Designing a minibinder against a HIT domain-containing protein

The target is a HIT domain-containing protein from Pseudarthrobacter phenanthrenivorans.

Target sequence: MPLPAKQVSPETLEGCIFCKVANSEVNAVFRRQLTMYARLDNFPASPGHVEIVPFRHVVSFFDLTQAEVKDLYALAQRIRDWQESQYKPDGYTIGINDGAAAGQTVGHLHMHIIPRWHGDVPNPTGGIRRIFPDFDPQQWLD

Starting binder sequence: QNIVEFFKNNLYIFSNLYLSFAEEFGVDEDVDADDFKKNHFDKFLDYFMDQYDVSDGDFDVDEFEEFVLEFLKQ

Co-folded model of the target and the binder:
């Protein structure tokens, strides 16, 4: 009998850099947890910036299976522990650009974990709302 | 789910792990299974244990070794 894996093909897309890591550029993988891998961001927003990526070619966070969501969170905890040990950040910005309208440029889900420090920006209030350049936290006082 | 069963159902994920190890430690991809068992398996197990958390799942080292050696015979 052939091994069961012969009847299961991985979902991949030619030209996808994250599929390339999953299938051939394997030393770009920093950590693994079942359905998920972590890699260092090639253009880090801050020291220790990591991306967590499904091995399966899936575009949207909302298309993850429950098992994949479990693996995503488990790996995120281990990545945060590593970032704590190496960089001692004061906080984290964690997010997914889901869809082109949200700035997803590579159509393969990747979750960013970006270490943050007090004073790394003049006013961090509002967090991810600052992707809109006209955001003003003074609005909350009205 | 048992992690060996997971790898059997997701062989490309296991292949990623193995090839990453082989590149880092300079092991030929066509290495003999008996040679791997004798000379490389313990290092590979350490590499695997550093990459994965098996604390809450079924994991049997002998079952894992058997799977790895069968993988290499292909």
């Amino acid at each position: 009998m052939p091994l069961p894996a012969k009847q299961v093909s991985p979902e991949t897309l030619e030209g996808c850099i994250f599929c390339k890591v999953a299938n051939s550029e394997v030393n770009a993988v920093f950590r693994r947890q079942l359905t998920m891998y972590a890699r260092l961001d090639n253009f880090p927003a801050s020291p220790g910036h990591v991306e967590i990526v499904p091995f399966r070619h899936v575009v949207s966070f909302f298309d993850l299976t429950q098992a994949e969501v479990k693996d995503l969170y488990a790996l995120a905890q281990r990545i945060r522990d590593w970032q704590e040990s190496q960089y001692k950040p004061d906080g984290y910005t964690i997010g997914i650009n889901d869809g082109a309208a949200a700035g997803q440029t590579v159509g393969h889900l990747h979750m960013h974990i970006i270490p943050r420090w007090h004073g790394d920006v003049p006013n961090p209030t509002g967090g991810i709302r600052r992707i809109f350049p006209d955001f003003d936290p003074q609005q909350w006082l009205d | 789910q048992n992690i060996v069963e997971f790898f059997k159902n997701n062989l490309y994920i296991f292949s990623n792990l193995y090839l990453s190890f082989a590149e880092e430690f300079g092991v030929d991809e066509d290495v003999d299974a008996d040679d791997f068992k004798k000379n490389h398996f313990d290092k590979f197990l350490d590499y695997f244990m550093d990459q994965y958390d098996v604390s809450d799942g079924d994991f049997d080292v002998d079952e894992f070794e058997e799977f790895v050696l069968e993988f290499l015979k292909q």

All structures and binding effects here are computed predictions that would need confirming by experiment.

The first design makes the binder changes N16E/A22V/D42K/Y47F. In helix 2, N16 hydrogen-bonds to target R32 and rests against target F55. Binder Y47 only grazes target R32, and binder A22 and D42 have no steady contact. The result is superior by the score, so all four changes enter the current lead. E16 now hydrogen-bonds to the backbone of target V21 and A22, and binder E23 gains hydrogen bonds to target S24. Anchoring helix 2 to this loop plausibly helps, though no change is isolated.

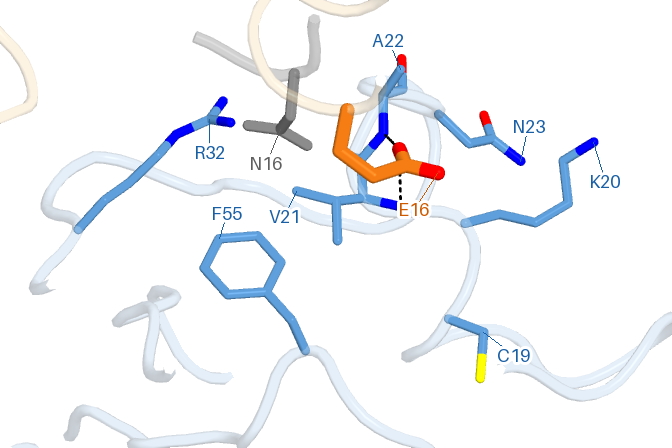
N16E, with the old side chain in gray, the new one in orange, and target residues including V21, A22, R32 and F55 in blue. Only one of the repeated predictions is pictured each time, with dashes for its possible hydrogen bonds; the text goes by what most predictions agree on, which may be fewer bonds.

Next comes S15R/S55T. Binder S15, in helix 2, brushes target Q7, while binder S55 sits in a loop without a steady partner. By the score this design is superior, and both changes are kept. Neither new side chain holds a target contact, so the cause is unclear, although binder D53 gains a salt bridge to target R78.

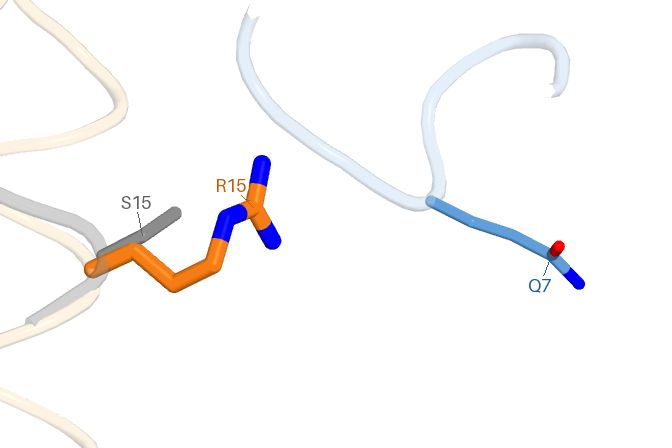
S15R beside target Q7.

I3P/F6L/Y12D/L19Q alters the first two helices. Binder F6 lies against target L34 and T35, and Y12 against target S9, E11, T12, F55 and R56. I3 and L19 skim target L34 and A22, respectively. This design is far inferior to the current lead by the score and is dropped. It cannot be placed reliably on the target. Losing two aromatic rings from the interface is a likely cause, and proline may also disturb helix 1.

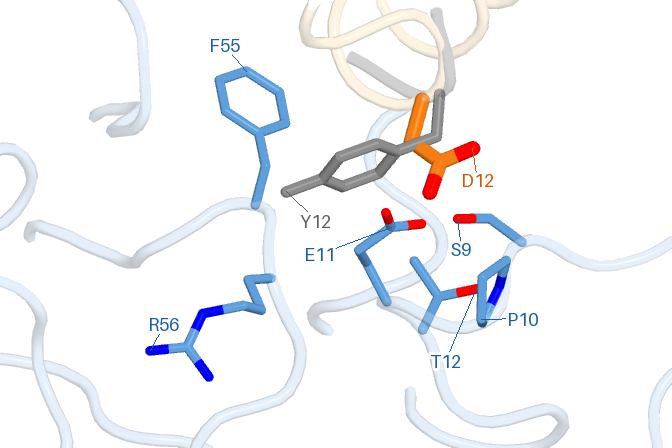
Y12D overlaid on the earlier pose, with target S9 through T12, F55 and R56.

E23H/Y52I replaces a helix 2 glutamate that hydrogen-bonds to target S24 and a helix 3 tyrosine that leans on target R32 and Q33. The score puts the pair far inferior. H23 merely grazes target A22, I52 hardly reaches target R32, and the salt bridge from binder D53 to target R78 disappears. Both changes give up contacts, so either could be responsible.

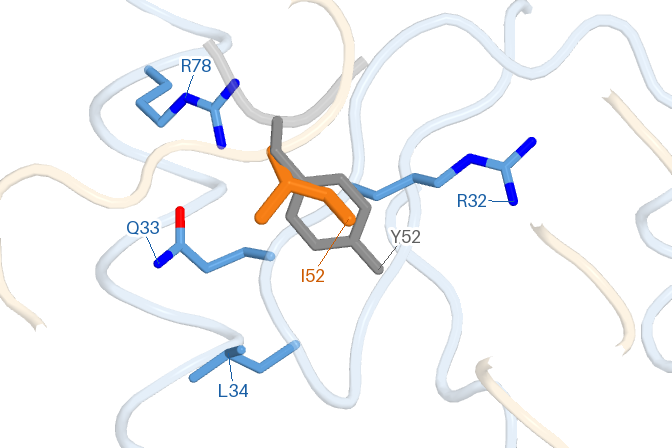
Y52I with target R32, Q33, L34 and R78.

In D53E/F64L, the loop residue D53 starts with its salt bridge to target R78, and F64 in helix 4 has no steady target contact. The design is superior by the score and becomes the current lead, adding both changes to those already kept. E53 forms salt bridges with both target R31 and R78. Glutamate's extra methylene probably supplies the reach, though a contribution from L64 cannot be excluded.

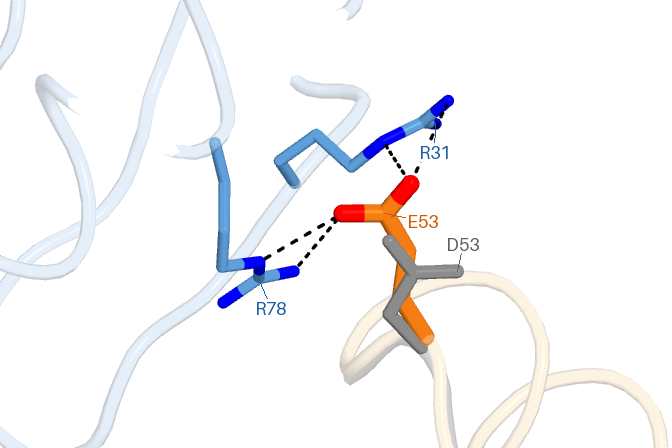
D53E with target R31 and R78.

F6E/Y12W/L17M/D30L follows. Binder F6 covers target L34 and T35, Y12 sits among the target loops around T12 and F55, L17 meets target R32, and the loop residue D30 has no steady partner. By the score, the combination is far inferior. W12 shifts toward target V8, P10 and T35, E6 loses target T35, M17 stays on target R32, and L30 reaches target P2. Binder E16 loses its bonds to the target backbone, suggesting that the new contacts come at the cost of a well-seated helix 2.

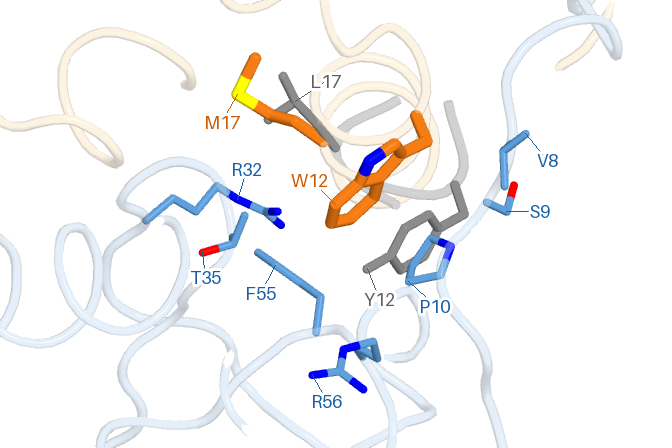
Y12W and L17M with target V8, S9, P10, R32, T35, F55 and R56.

R15D/L19V/D30E/L72M involves little existing contact: binder L19 brushes target A22, and the other three have no steady partner. This design is inferior by the score and is set aside. D15 now touches target K6, V19 settles against target A22, and other binder residues meet target L3 and P4. However, binder E23 loses its hydrogen bonds to target S24, which may outweigh the added packing near the target's N-terminus.

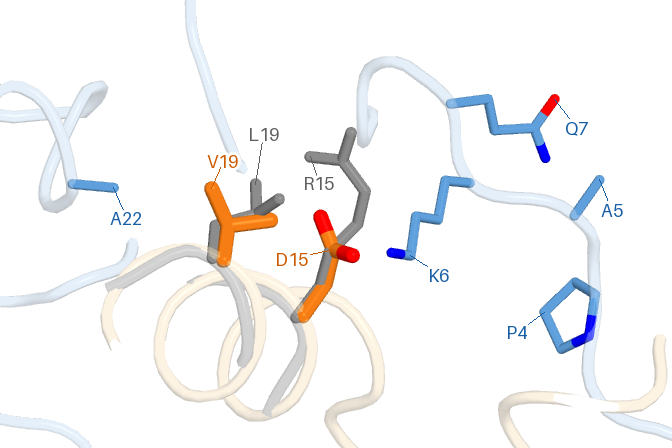
R15D and L19V with target P4 through Q7 and A22.

Now consider R15Y/E16D/Q51K/E53V. Binder R15 has no steady contact, E16 bonds to the backbone of target V21 and A22, and E53 pairs with target R31 and R78. Q51, in helix 3, lies against target F30 and hydrogen-bonds to target R32 and R78, partly through its own backbone. The outcome is far inferior by the score, with no dependable binding pose. Removing an acid and adding a lysine beside several target arginines probably makes a poor charge match.

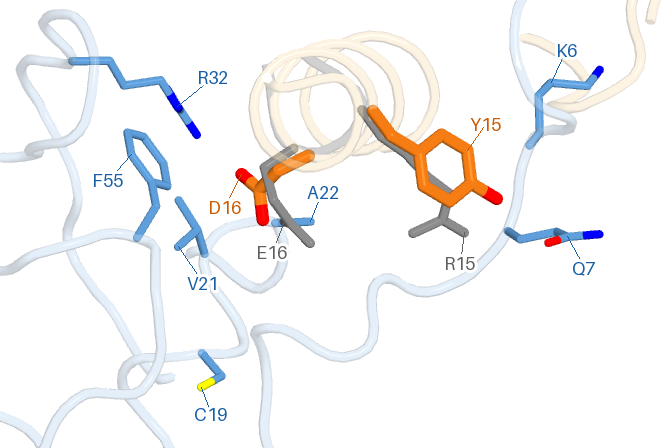
E16D and R15Y with target K6, Q7, V21, A22, R32 and F55.

Y12E/Q51E puts glutamates in place of the tyrosine that spans target T12 and F55 and the glutamine that bonds to target R32. Against the current lead it is far inferior by the score, and its placement is uncertain. Nearby target arginines do not seem to make every acid useful: glutamate lacks both tyrosine's broad ring and glutamine's side-chain hydrogen-bond donor.

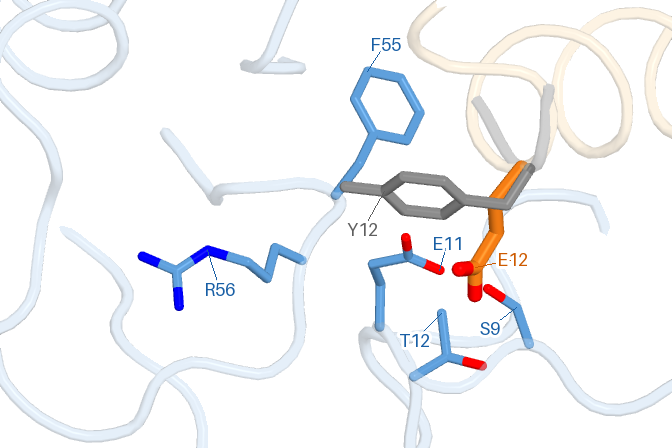
Y12E overlaid on the earlier pose, with target S9, E11, T12, F55 and R56.

Y12F/I13M changes two helix 2 neighbors that both contact target F55, with Y12 also reaching target S9, E11, T12 and R56. The score marks this design as far inferior. Both new residues keep target F55 and pick up target P10, but binder E16 and E23 lose their bonds to the target backbone. A different shape here may shift the helix enough to break polar contacts farther along it.

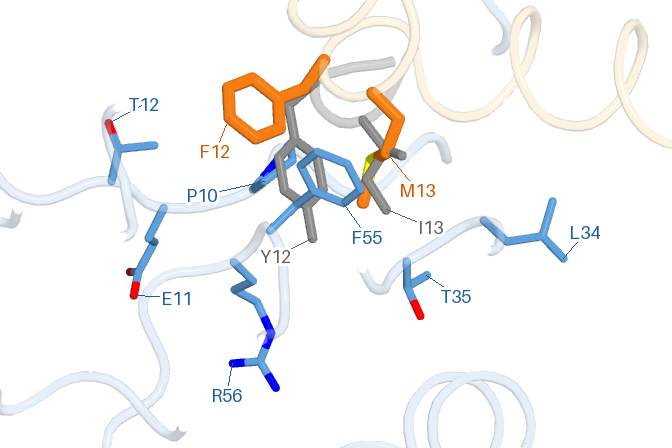
Y12F and I13M with target P10, E11, T12, T35, F55 and R56.

In I13W/R15S, binder I13 starts against target F55, while R15 has no lasting contact. This one is far inferior by the score and yields no reliable pose. Serine at binder position 15 is compatible with docking in earlier designs, so the likelier problem is a tryptophan too bulky for position 13.

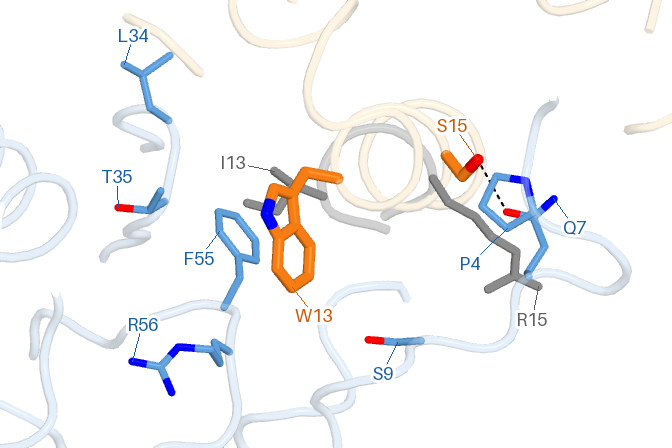
I13W and R15S with target Q7, S9, L34, T35, F55 and R56.

I13L/L17D/D50W/E53Y changes both ends of the interface. Binder I13 meets target F55, L17 meets target R32, D50 skims target F30 and R31, and E53 bridges target R31 and R78. The design proves far inferior by the score. With no trustworthy complex to inspect, the loss of E53's charge and of L17's nonpolar packing are only two of several possible causes.

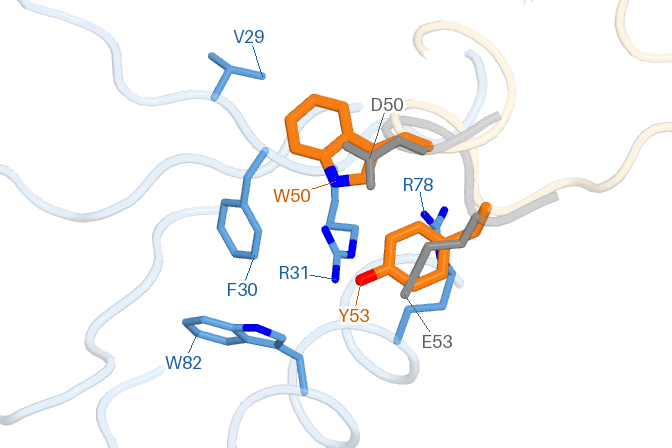
E53Y and D50W overlaid on the earlier pose, with target V29, F30, R31, R78 and W82.

F6I/E23Q/D50L/Q51M replaces the ring on target L34 and T35, the acid bonded to target S24, a light contact with target F30 and R31, and the amide bonded to target R32. By the score it is far inferior, and the binding mode is unresolved. Methionine cannot reproduce glutamine's side-chain hydrogen bonding, but several anchors change together and may share the blame.

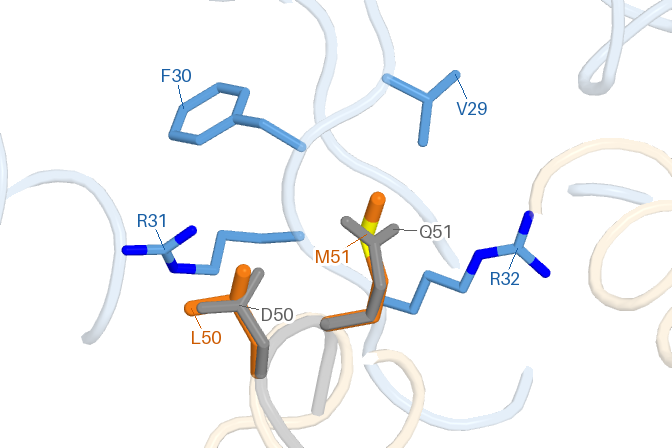
Q51M and D50L with target V29 through R32.

D50L/F71L pairs the same helix 3 change with one in helix 4. Binder D50 only grazes target F30 and R31, and binder F71 has no steady target contact. The pair is inferior by the score, so the current lead stands. L50 makes the same faint contacts and L71 gains none, leaving the decline unexplained by the interface.

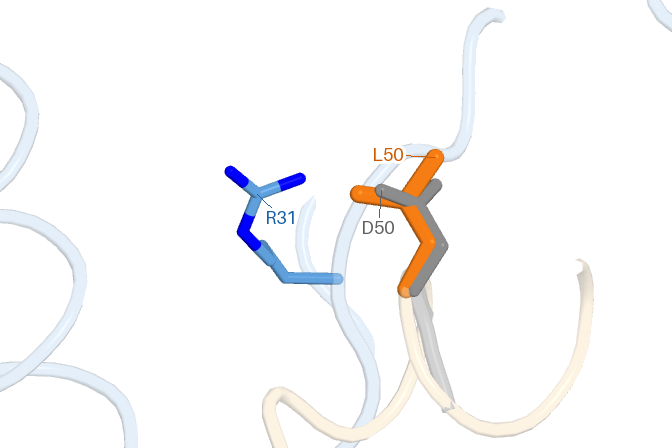
D50L beside target R31.

Y12F/E16D/E23N/E53G trims four side chains. Binder Y12 lies across the target patch around F55, E16 and E23 bond to the target loop from V21 to S24, and E53 pairs with target R31 and R78. The result is inferior by the score. F12 keeps most of tyrosine's contacts, N23 bonds to target A22 instead of S24, and G53 loses the salt bridges. D16 gives up its bond to target V21 but forms a salt bridge with target R32, which may cushion the losses.

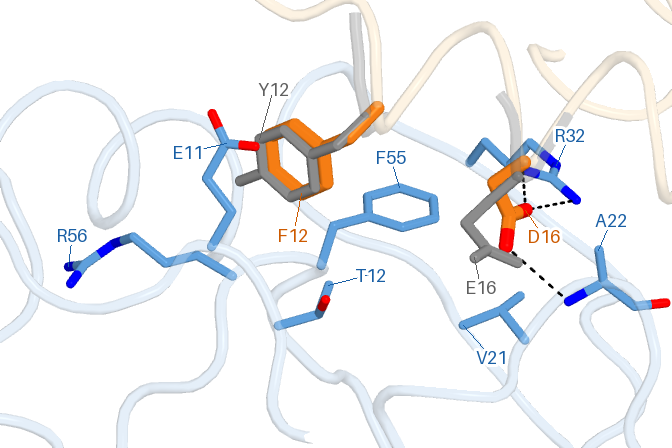
E16D and Y12F with target E11, T12, V21, A22, R32, F55 and R56.

In Y12D/I13L/Y18V/F71D, binder Y12 and I13 both start on target F55, whereas Y18 and F71 have no steady target partner. The score finds this design far inferior, and no convincing pose emerges. This fits the other designs with an acid at binder position 12, although replacing Y18 and F71 could also unsettle the binder's own fold.

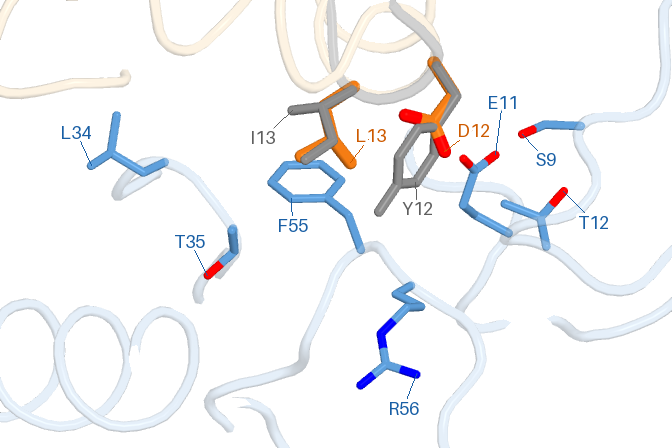
Y12D and I13L overlaid on the earlier pose, with target S9, E11, T12, L34, T35, F55 and R56.

F6Y/I13L adds a hydroxyl to the ring resting on target L34 and T35 and moves the branch point of the side chain on target F55. It is far inferior by the score, with no well-defined placement. At least one of these positions appears sensitive even to a chemically conservative change.

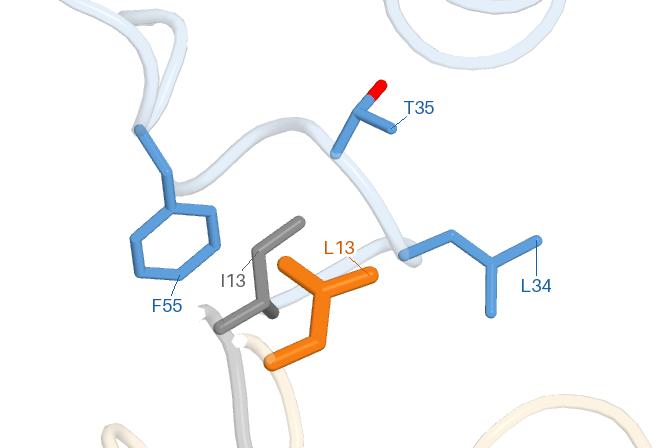
I13L with target L34, T35 and F55.

I13L/E16D combines that leucine with a shorter acid. Binder I13 and E16 both touch target F55, and E16 also bonds to the backbone of target V21 and A22. By the score this is far inferior, and the pose is unreliable. E16D appears in an earlier design that still docks, while no design carrying I13L docks convincingly. That points toward the leucine, although it is never tested alone.

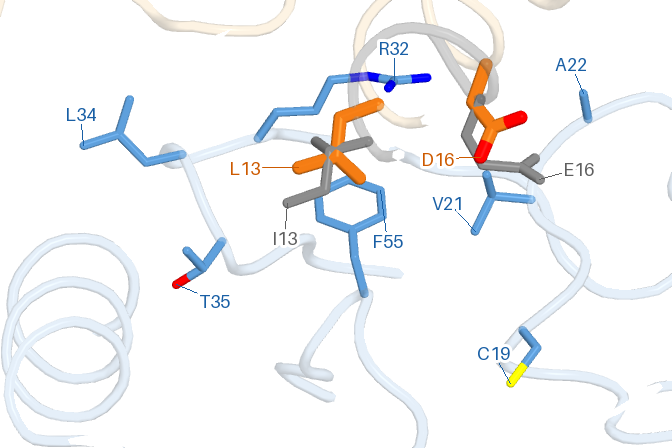
E16D and I13L with target V21, A22, R32, L34, T35 and F55.

F6R/R15G replaces the helix 1 ring on target L34 and T35 and a helix 2 arginine with no steady contact. This design is far inferior by the score. R6 keeps only target L34 and the binder shifts, with Y12 leaving target E11, T12 and R56, and I13 moving onto target L34 and T35. A charged chain probably substitutes poorly for the ring, and glycine may weaken the helix.

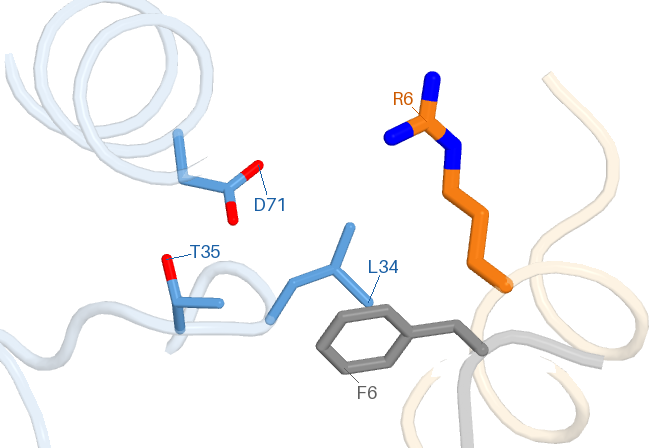
F6R with target L34, T35 and D71.

The best design overall is the lead reached with D53E/F64L. It carries S15R/N16E/A22V/D42K/Y47F/D53E/S55T/F64L, is far superior to the start by the score, and has a confidently predicted interface.

Final binder sequence: QNIVEFFKNNLYIFRELYLSFVEEFGVDEDVDADDFKKNHFKKFLDFFMDQYEVTDGDFDVDELEEFVLEFLKQ

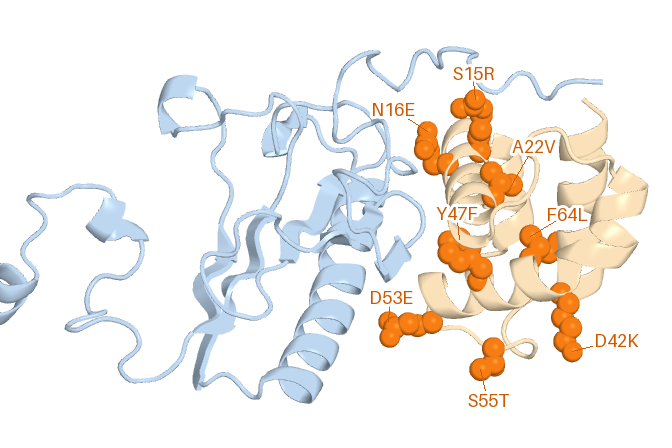
The whole final complex, with the target in pale blue, the binder in pale orange, and side chains that differ from the start as orange spheres.

For this target, the predictions favor closely fitted packing supported by polar anchors. The packing comes from binder F6 on target L34 and T35, binder Y12 across the target loops around T12 and F55, and binder I13 on target F55. Phenylalanine, tyrosine and isoleucine are the preferred side chains there, though the evidence comes from combined changes. Along helix 2, glutamates at binder positions 16 and 23 supply hydrogen bonds to the target loop from V21 to S24.

Around target R32, the predictions favor keeping binder L17 and Y52 for packing and S20 and Q51 for hydrogen bonds, with a glutamate at binder position 53 to reach both target R31 and R78. They disfavor charges at binder positions 6 and 51, acids at 12, reshaped or larger side chains at 13, removal of the acid at 53, and extra peripheral contacts gained at the expense of the helix 2 hydrogen bonds.